# A nanobody against a bacterial mRNA interferase

Our starting design is a 114-residue nanobody that meets its target, a bacterial mRNA interferase, with all three CDR loops and part of its framework. Residues are numbered sequentially along each chain, without antibody numbering.

Target sequence: MKRGEIWWVSLDPTQGSEIKKIRPCLVLTNDTLNRLRKTVFVVPLSTAAKSHPPITVEVVCQNKPAVAIVDQVRAVGKHRLKSKIEQSSVKTFTTVTKALSDILEIA

Starting nanobody: QVQLQESGGGLVQAGGSLRLSCAASGSSSSFELMGWYRQAPGKQREFVAISDGDDTDYAGSVKGRFTISRDNAKNTVYLQMNSLEPEDTAVYYCNVSRNNRQYWGQGTQVTVSA

Predicted complex (target, then binder):
Amino acid sequence: MKRGEIWWVSLDPTQGSEIKKIRPCLVLTNDTLNRLRKTVFVVPLSTAAKSHPPITVEVVCQNKPAVAIVDQVRAVGKHRLKSKIEQSSVKTFTTVTKALSDILEIA
Amino acid sequence: QVQLQESGGGLVQAGGSLRLSCAASGSSSSFELMGWYRQAPGKQREFVAISDGDDTDYAGSVKGRFTISRDNAKNTVYLQMNSLEPEDTAVYYCNVSRNNRQYWGQGTQVTVSA
Repeated sequence: MKRGEIWWVSLDPTQGSEIKKIRPCLVLTNDTLNRLRKTVFVVPLSTAAKSHPPITVEVVCQNKPAVAIVDQVRAVGKHRLKSKIEQSSVKTFTTVTKALSDILEIA
Repeated sequence: QVQLQESGGGLVQAGGSLRLSCAASGSSSSFELMGWYRQAPGKQREFVAISDGDDTDYAGSVKGRFTISRDNAKNTVYLQMNSLEPEDTAVYYCNVSRNNRQYWGQGTQVTVSA
């Protein structure tokens, strides 16, 4: 997996939750970290969420509108990335990373 | 050498139902993801439904009308399509994956007449 790719990811249920989630996620970590580490940082995408920048932002996935849930950025084990969907556009990736920078107040 | 056999496509009137099947052979191991995509004439292939065995996801245009299910003992994935509309007319493709590898079926035609 490479930085900026979108993958089907099997997200862990939260503490004792019975509900697993399979959903598209955008890979944020750089290619060196992705090669060397057992985890990657991802942002989940949703077709049901509403956009409220910078917390959630409009993106495109599989040529259709979607919403990146930026405040749910998380580390996941690489084994949970099941199937590559696509490489995100520069616009999609930049939109998400700018939103994350705004949330984290990084100059 | 994984082989996928799709079946269940055909011609149906609007409001009708079809059940698609896709049996995977050529491997003794189960697949992590099994799903369905479709391609209408003149359009790009689009996501329809996916299952990891425990959870599912659907394209918004089919949610509530289509149901994906799996039979892991048979390495088979199903798509129950209800309340079919002419806009659902497409070639439907089975997609399965294991160990970051994907495999695609040849497709089965679904035609929904008004």

In the middle of the interface, the target's W8 sits on a strand, surrounded by the binder's L33, F47, I50 and D57 and hydrogen-bonded to its Y37. Around this, binder E32, E46 and D54 form salt bridges with target K82, K64 and K20, respectively. CDR3 reaches the target's W7 and the stretch from L81 to K84.

The structures and binding effects we discuss may be plausible, but all are computed and none is measured. Each variant is compared with the parent sequence, meaning the best design up to that point, and every substitution is in the binder.

## Around the target's tryptophans

We begin with L33->P and D52->G, a pair strongly disfavored by the calculation. Binder L33 rests against target W8, K82 and S83, while D52 only grazes target S10 and I22. The variant has no reliable placement on the target. Proline restricts the backbone and glycine loosens it, so either could disturb its loop.

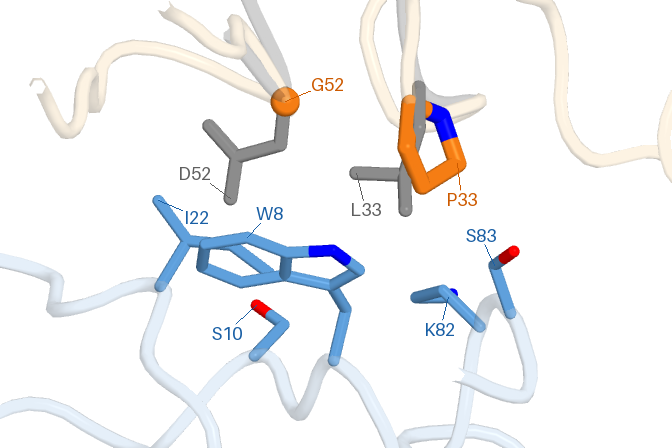
L33->P and D52->G overlaid on the parent pose near target W8, I22 and K82, with old side chains gray, new ones orange and target residues blue. Only one of the repeated predictions is pictured each time, with dashes for its possible hydrogen bonds; a bond that most other predictions lack is treated as absent in the text.

The calculation also strongly disfavors L33->Y alone, and the binding mode becomes uncertain. The space between target W8, K82 and S83 accommodates leucine but may be too tight for a rigid aromatic ring.

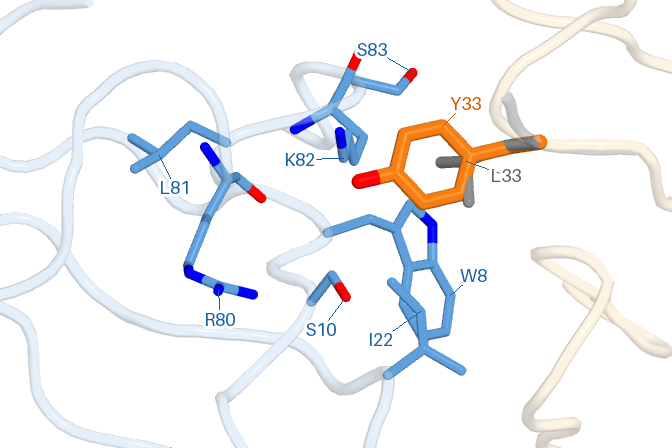
L33->Y overlaid on the parent pose near target W8, K82 and S83.

Next, T56->K with N100->Y is heavily disfavored. Binder T56 hardly reaches target I22, whereas N100 lies against target W7 and hydrogen-bonds to the L81 backbone. With no dependable model of the variant, we cannot separate the added charge from the added bulk.

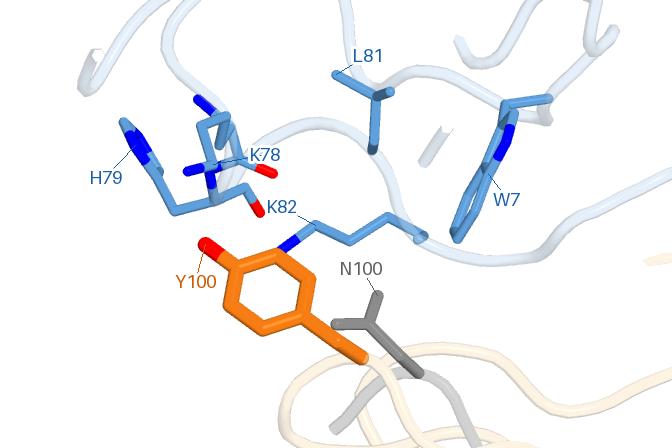
N100->Y beside target W7, K78 and L81.

Combining I50->Y with D55->S is strongly disfavored too, leaving the complex unresolved. Tyrosine could crowd target W8, which I50 touches. Serine could give up D55's contacts with target K20 and K21, including a hydrogen bond to the K21 backbone.

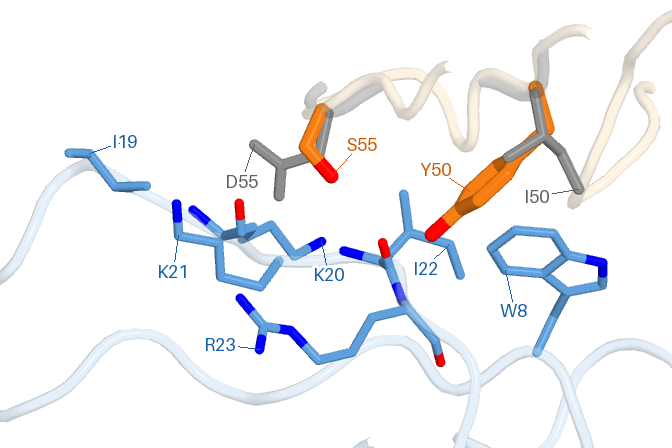
D55->S and I50->Y overlaid on the parent pose near target W8, K20 and K21.

D57->N is disfavored by the calculation, though less severely. Aspartate lies against target W8, and asparagine keeps its shape while removing its charge. The variant cannot be placed with confidence, and the contacts do not explain why.

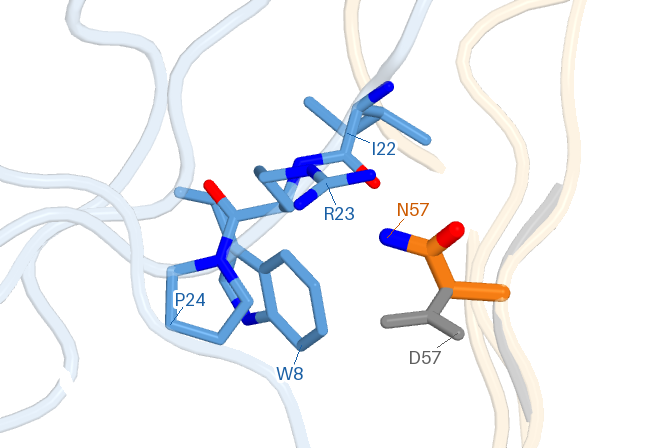
D57->N overlaid on the parent pose near target W8 and I22.

N100->K is strongly favored by the calculation. Lysine keeps asparagine's contact with target W7 and its hydrogen bond to the L81 backbone, and adds another to the backbone of target K78. Its long chain can plausibly lie along the ring while its amino group reaches backbone carbonyls. Although binder D55 loses touch with target K20, this variant becomes the parent sequence.

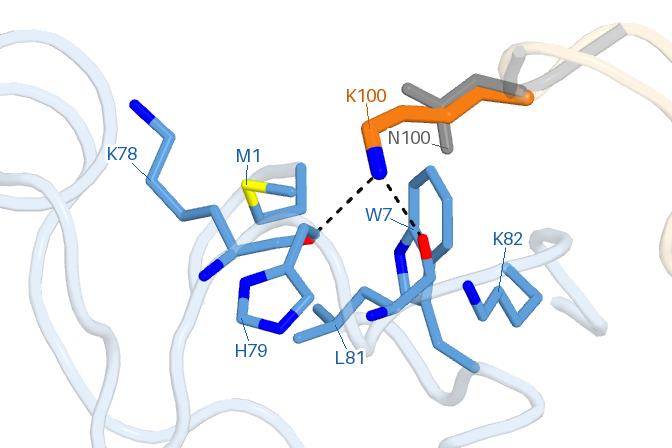
N100->K among target M1, W7, K78 and L81.

On this new background, D57->M is heavily disfavored and yields no trustworthy arrangement. Methionine might seem a natural neighbor for target W8, but the site may need a shorter, polar side chain.

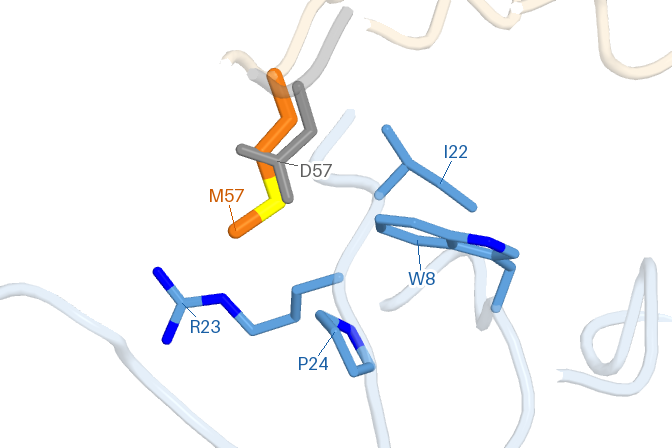
D57->M near target W8 and I22.

The calculation strongly disfavors K100->L, again without a clear binding mode. Leucine could cover target W7, but its side chain cannot hydrogen-bond to the backbone of target K78 or L81. Nonpolar contact alone appears insufficient here.

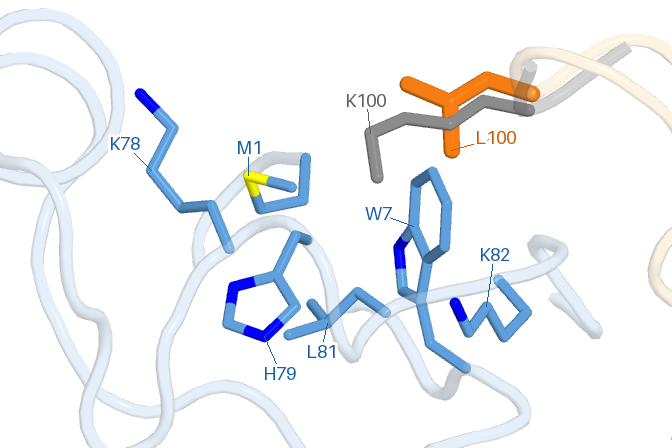
K100->L overlaid on the parent pose near target W7, K78 and L81.

## The target's K82 and the neighboring strands

E32->S together with I50->F is strongly disfavored, and the docking is unreliable. Serine cannot maintain the salt bridge to target K82, and phenylalanine puts a ring where isoleucine meets target W8. Either could be responsible.

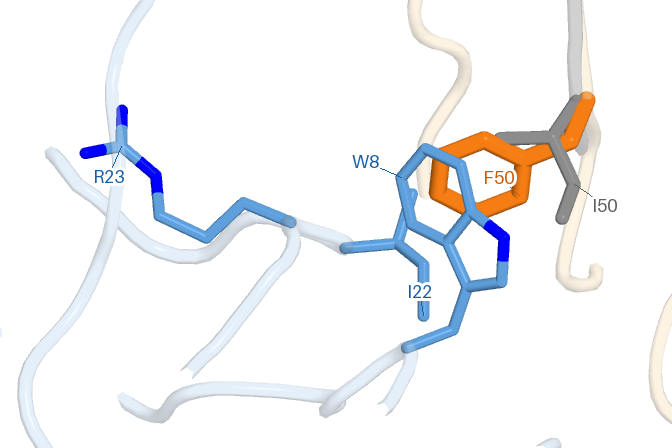
I50->F overlaid on the parent pose near target W8 and I22.

D52->Q is also strongly disfavored by the calculation, although this complex can be modelled. Glutamine trades aspartate's contact with target I22 for a hydrogen bond to target S10, and binder F47 loses contact with target Q62. The longer, neutral side chain may shift the fit enough to outweigh its new bond.

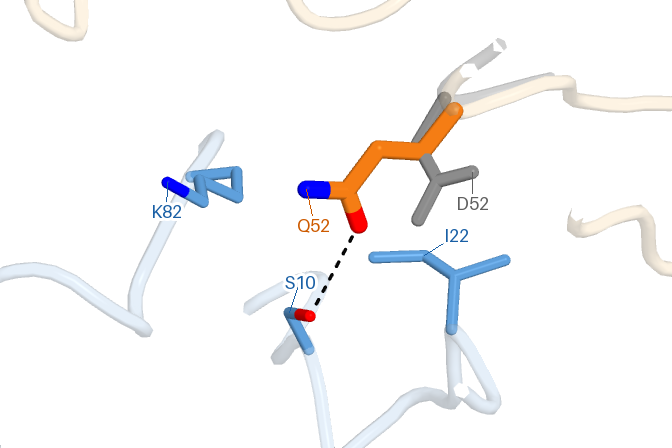
D52->Q beside target S10, I22 and K82.

The pair E32->F and S97->L is disfavored by a wide margin, with no credible placement. It removes the acid that pairs with target K82 and enlarges a serine that only brushes target K82 and S83. Both put nonpolar bulk beside polar residues.

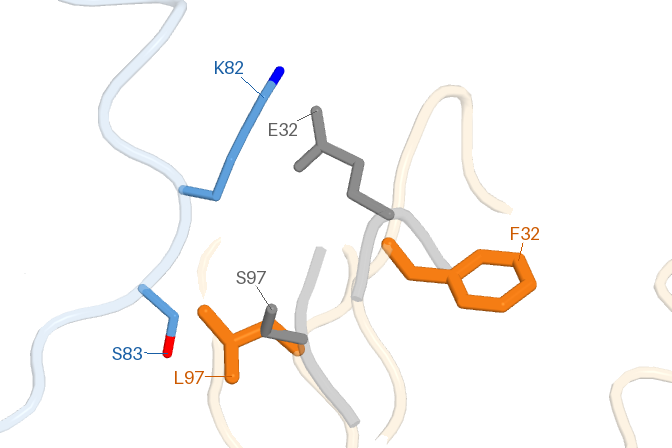
S97->L and E32->F overlaid on the parent pose near target K82 and S83.

E32->D with D57->N is favored by the calculation. The shorter D32 keeps the salt bridge and now also nestles against target K82. N57 stays against target W8 and gains a hydrogen bond to the I22 backbone, while binder D52 gains one to target S10. Both substitutions enter the parent sequence.

Recall that D57->N alone was disfavored in the starting design. Here it has both D32 and K100 for company, so its effect may depend on context, or E32->D may supply the gain.

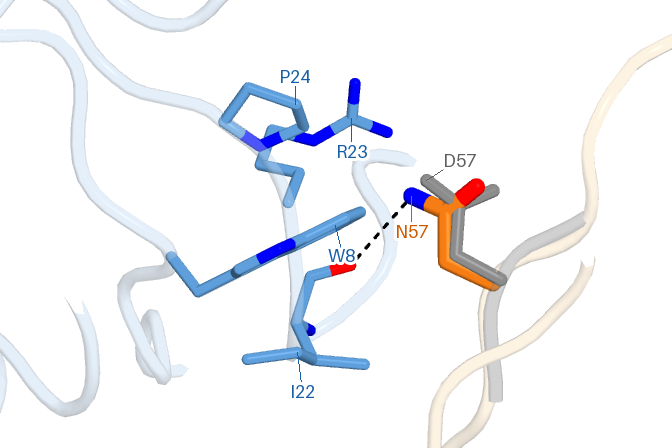
D57->N near target W8, I22 and P24.

The calculation then heavily disfavors D32->Y, leaving the binder's position in doubt. Tyrosine cannot replace the salt bridge to target K82. Every variant lacking an acid here has fared poorly, and this one isolates the change.

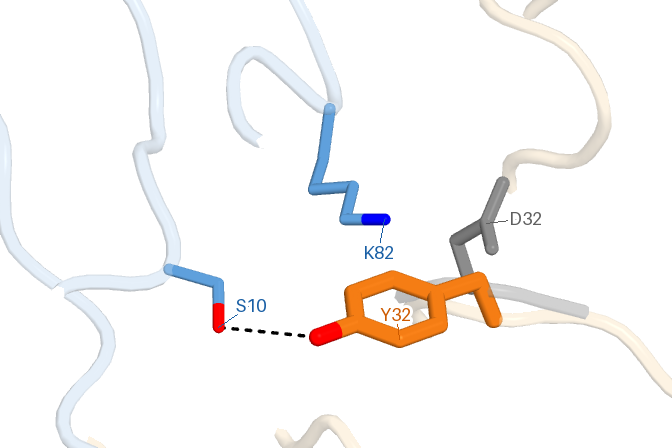
D32->Y near target S10 and K82.

## The lysine-rich margins

L33->I with D55->V is strongly disfavored. Isoleucine keeps leucine's current partners, target W8, I22 and K82. Valine touches target K20, K21 and I22 but lacks aspartate's hydrogen bond to the K21 backbone.

Elsewhere, binder D54 regains its salt bridge to target K20, and binder S97 bonds to the target's K82 backbone. However, binder D32 loses its salt bridge, and binder D52 and Q102 lose close contact with target I22 and S83, respectively. The lost polar interactions may dominate, but we cannot assign them to one substitution.

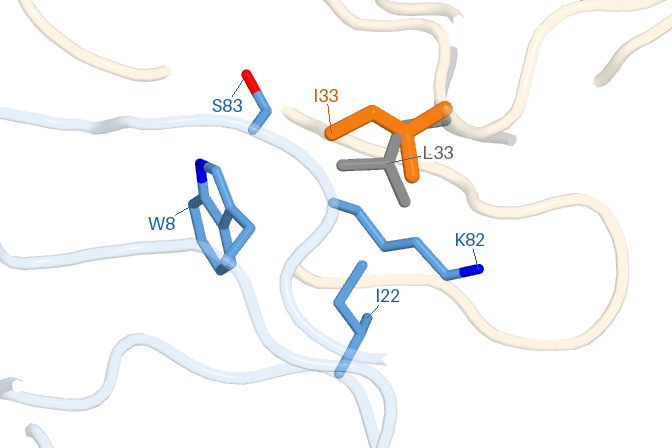
L33->I among target W8, I22, K82 and S83.

S97->D is strongly disfavored by the calculation. Where serine makes only a glancing contact, aspartate presses against target S83 and hydrogen-bonds to it. Meanwhile, binder D32 loses target K82, salt bridge included, and binder K100 loses a contact it has in the parent with target M1. A second acid so close may displace the first.

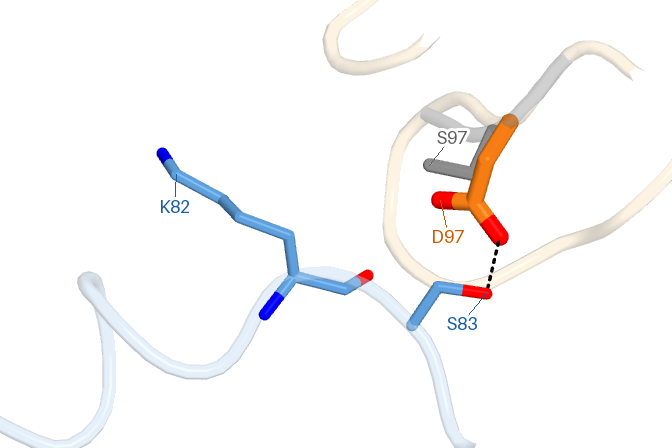
S97->D beside target K82 and S83.

Reversing a charge with K100->E is heavily disfavored and gives no dependable complex. Lysine touches target M1 and W7 and bonds to the K78 and L81 backbone. Glutamate cannot donate hydrogen bonds to carbonyls, which probably matters more than the positive charge of nearby target lysines.

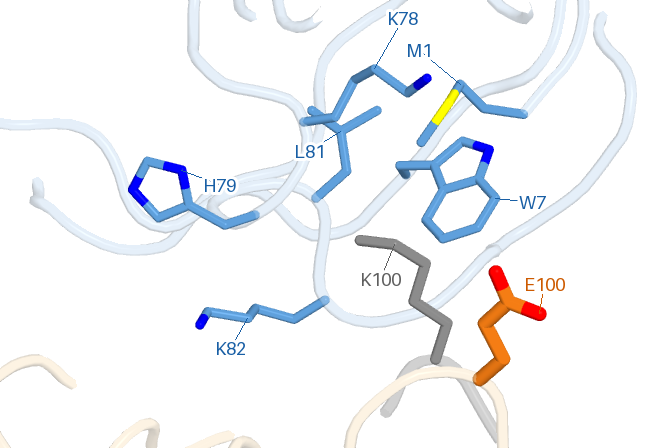
K100->E overlaid on the parent pose near target M1, W7, K78 and L81.

The calculation strongly disfavors D32->E with D55->L. Glutamate retains the salt bridge to target K82 but loses the snug contact. Leucine, like valine before it, touches target K20, K21 and I22 without the backbone hydrogen bond, and binder D52 again loses target I22. This repetition suggests a role for D55, although it is never changed alone.

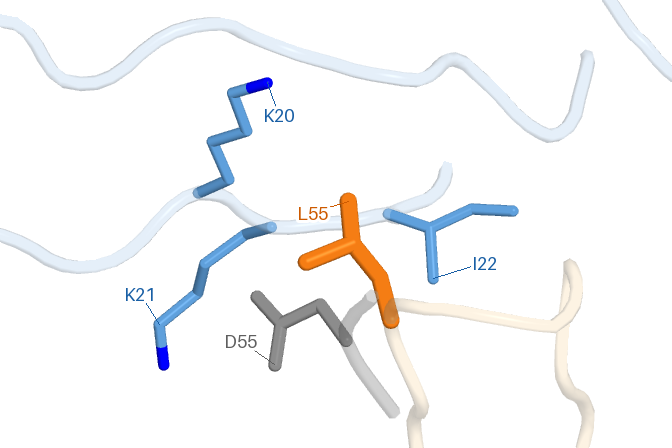
D55->L beside target K20, K21 and I22.

## What this target wants

The best design carries E32->D, D57->N and N100->K. It is strongly favored over the start, and its interface is predicted with confidence.

Final nanobody: QVQLQESGGGLVQAGGSLRLSCAASGSSSSFDLMGWYRQAPGKQREFVAISDGDDTNYAGSVKGRFTISRDNAKNTVYLQMNSLEPEDTAVYYCNVSRNKRQYWGQGTQVTVSA

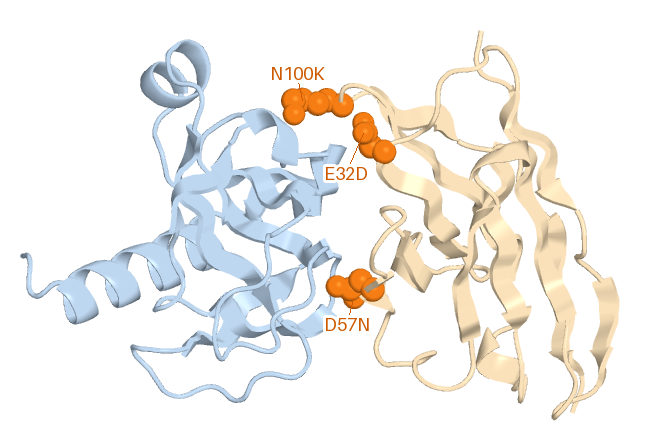
The final complex, with the target pale blue, the binder pale orange and the side chains that differ from the start as orange spheres.

The predictions favor lysine at binder position 100, lying along target W7 and donating hydrogen bonds to the K78 and L81 backbone. They favor an acid at binder position 32 to pair with target K82, with aspartate in the best design. Around target W8, they favor keeping the binder's aliphatic L33 and I50 and a short polar residue at 57, which is asparagine when accompanied by D32 and K100.

They also favor retaining binder D52 against target S10 and I22, D55 at the target's K21 backbone, and a small serine at 97. Binder Y37, Q44, E46, F47 and Q102 complete the modelled interface, but remain untested.

The changes to avoid, on these predictions, are aromatic rings crowded around target W8, nonpolar replacements for the polar anchors, and new hydrogen bonds that come at the cost of established contacts.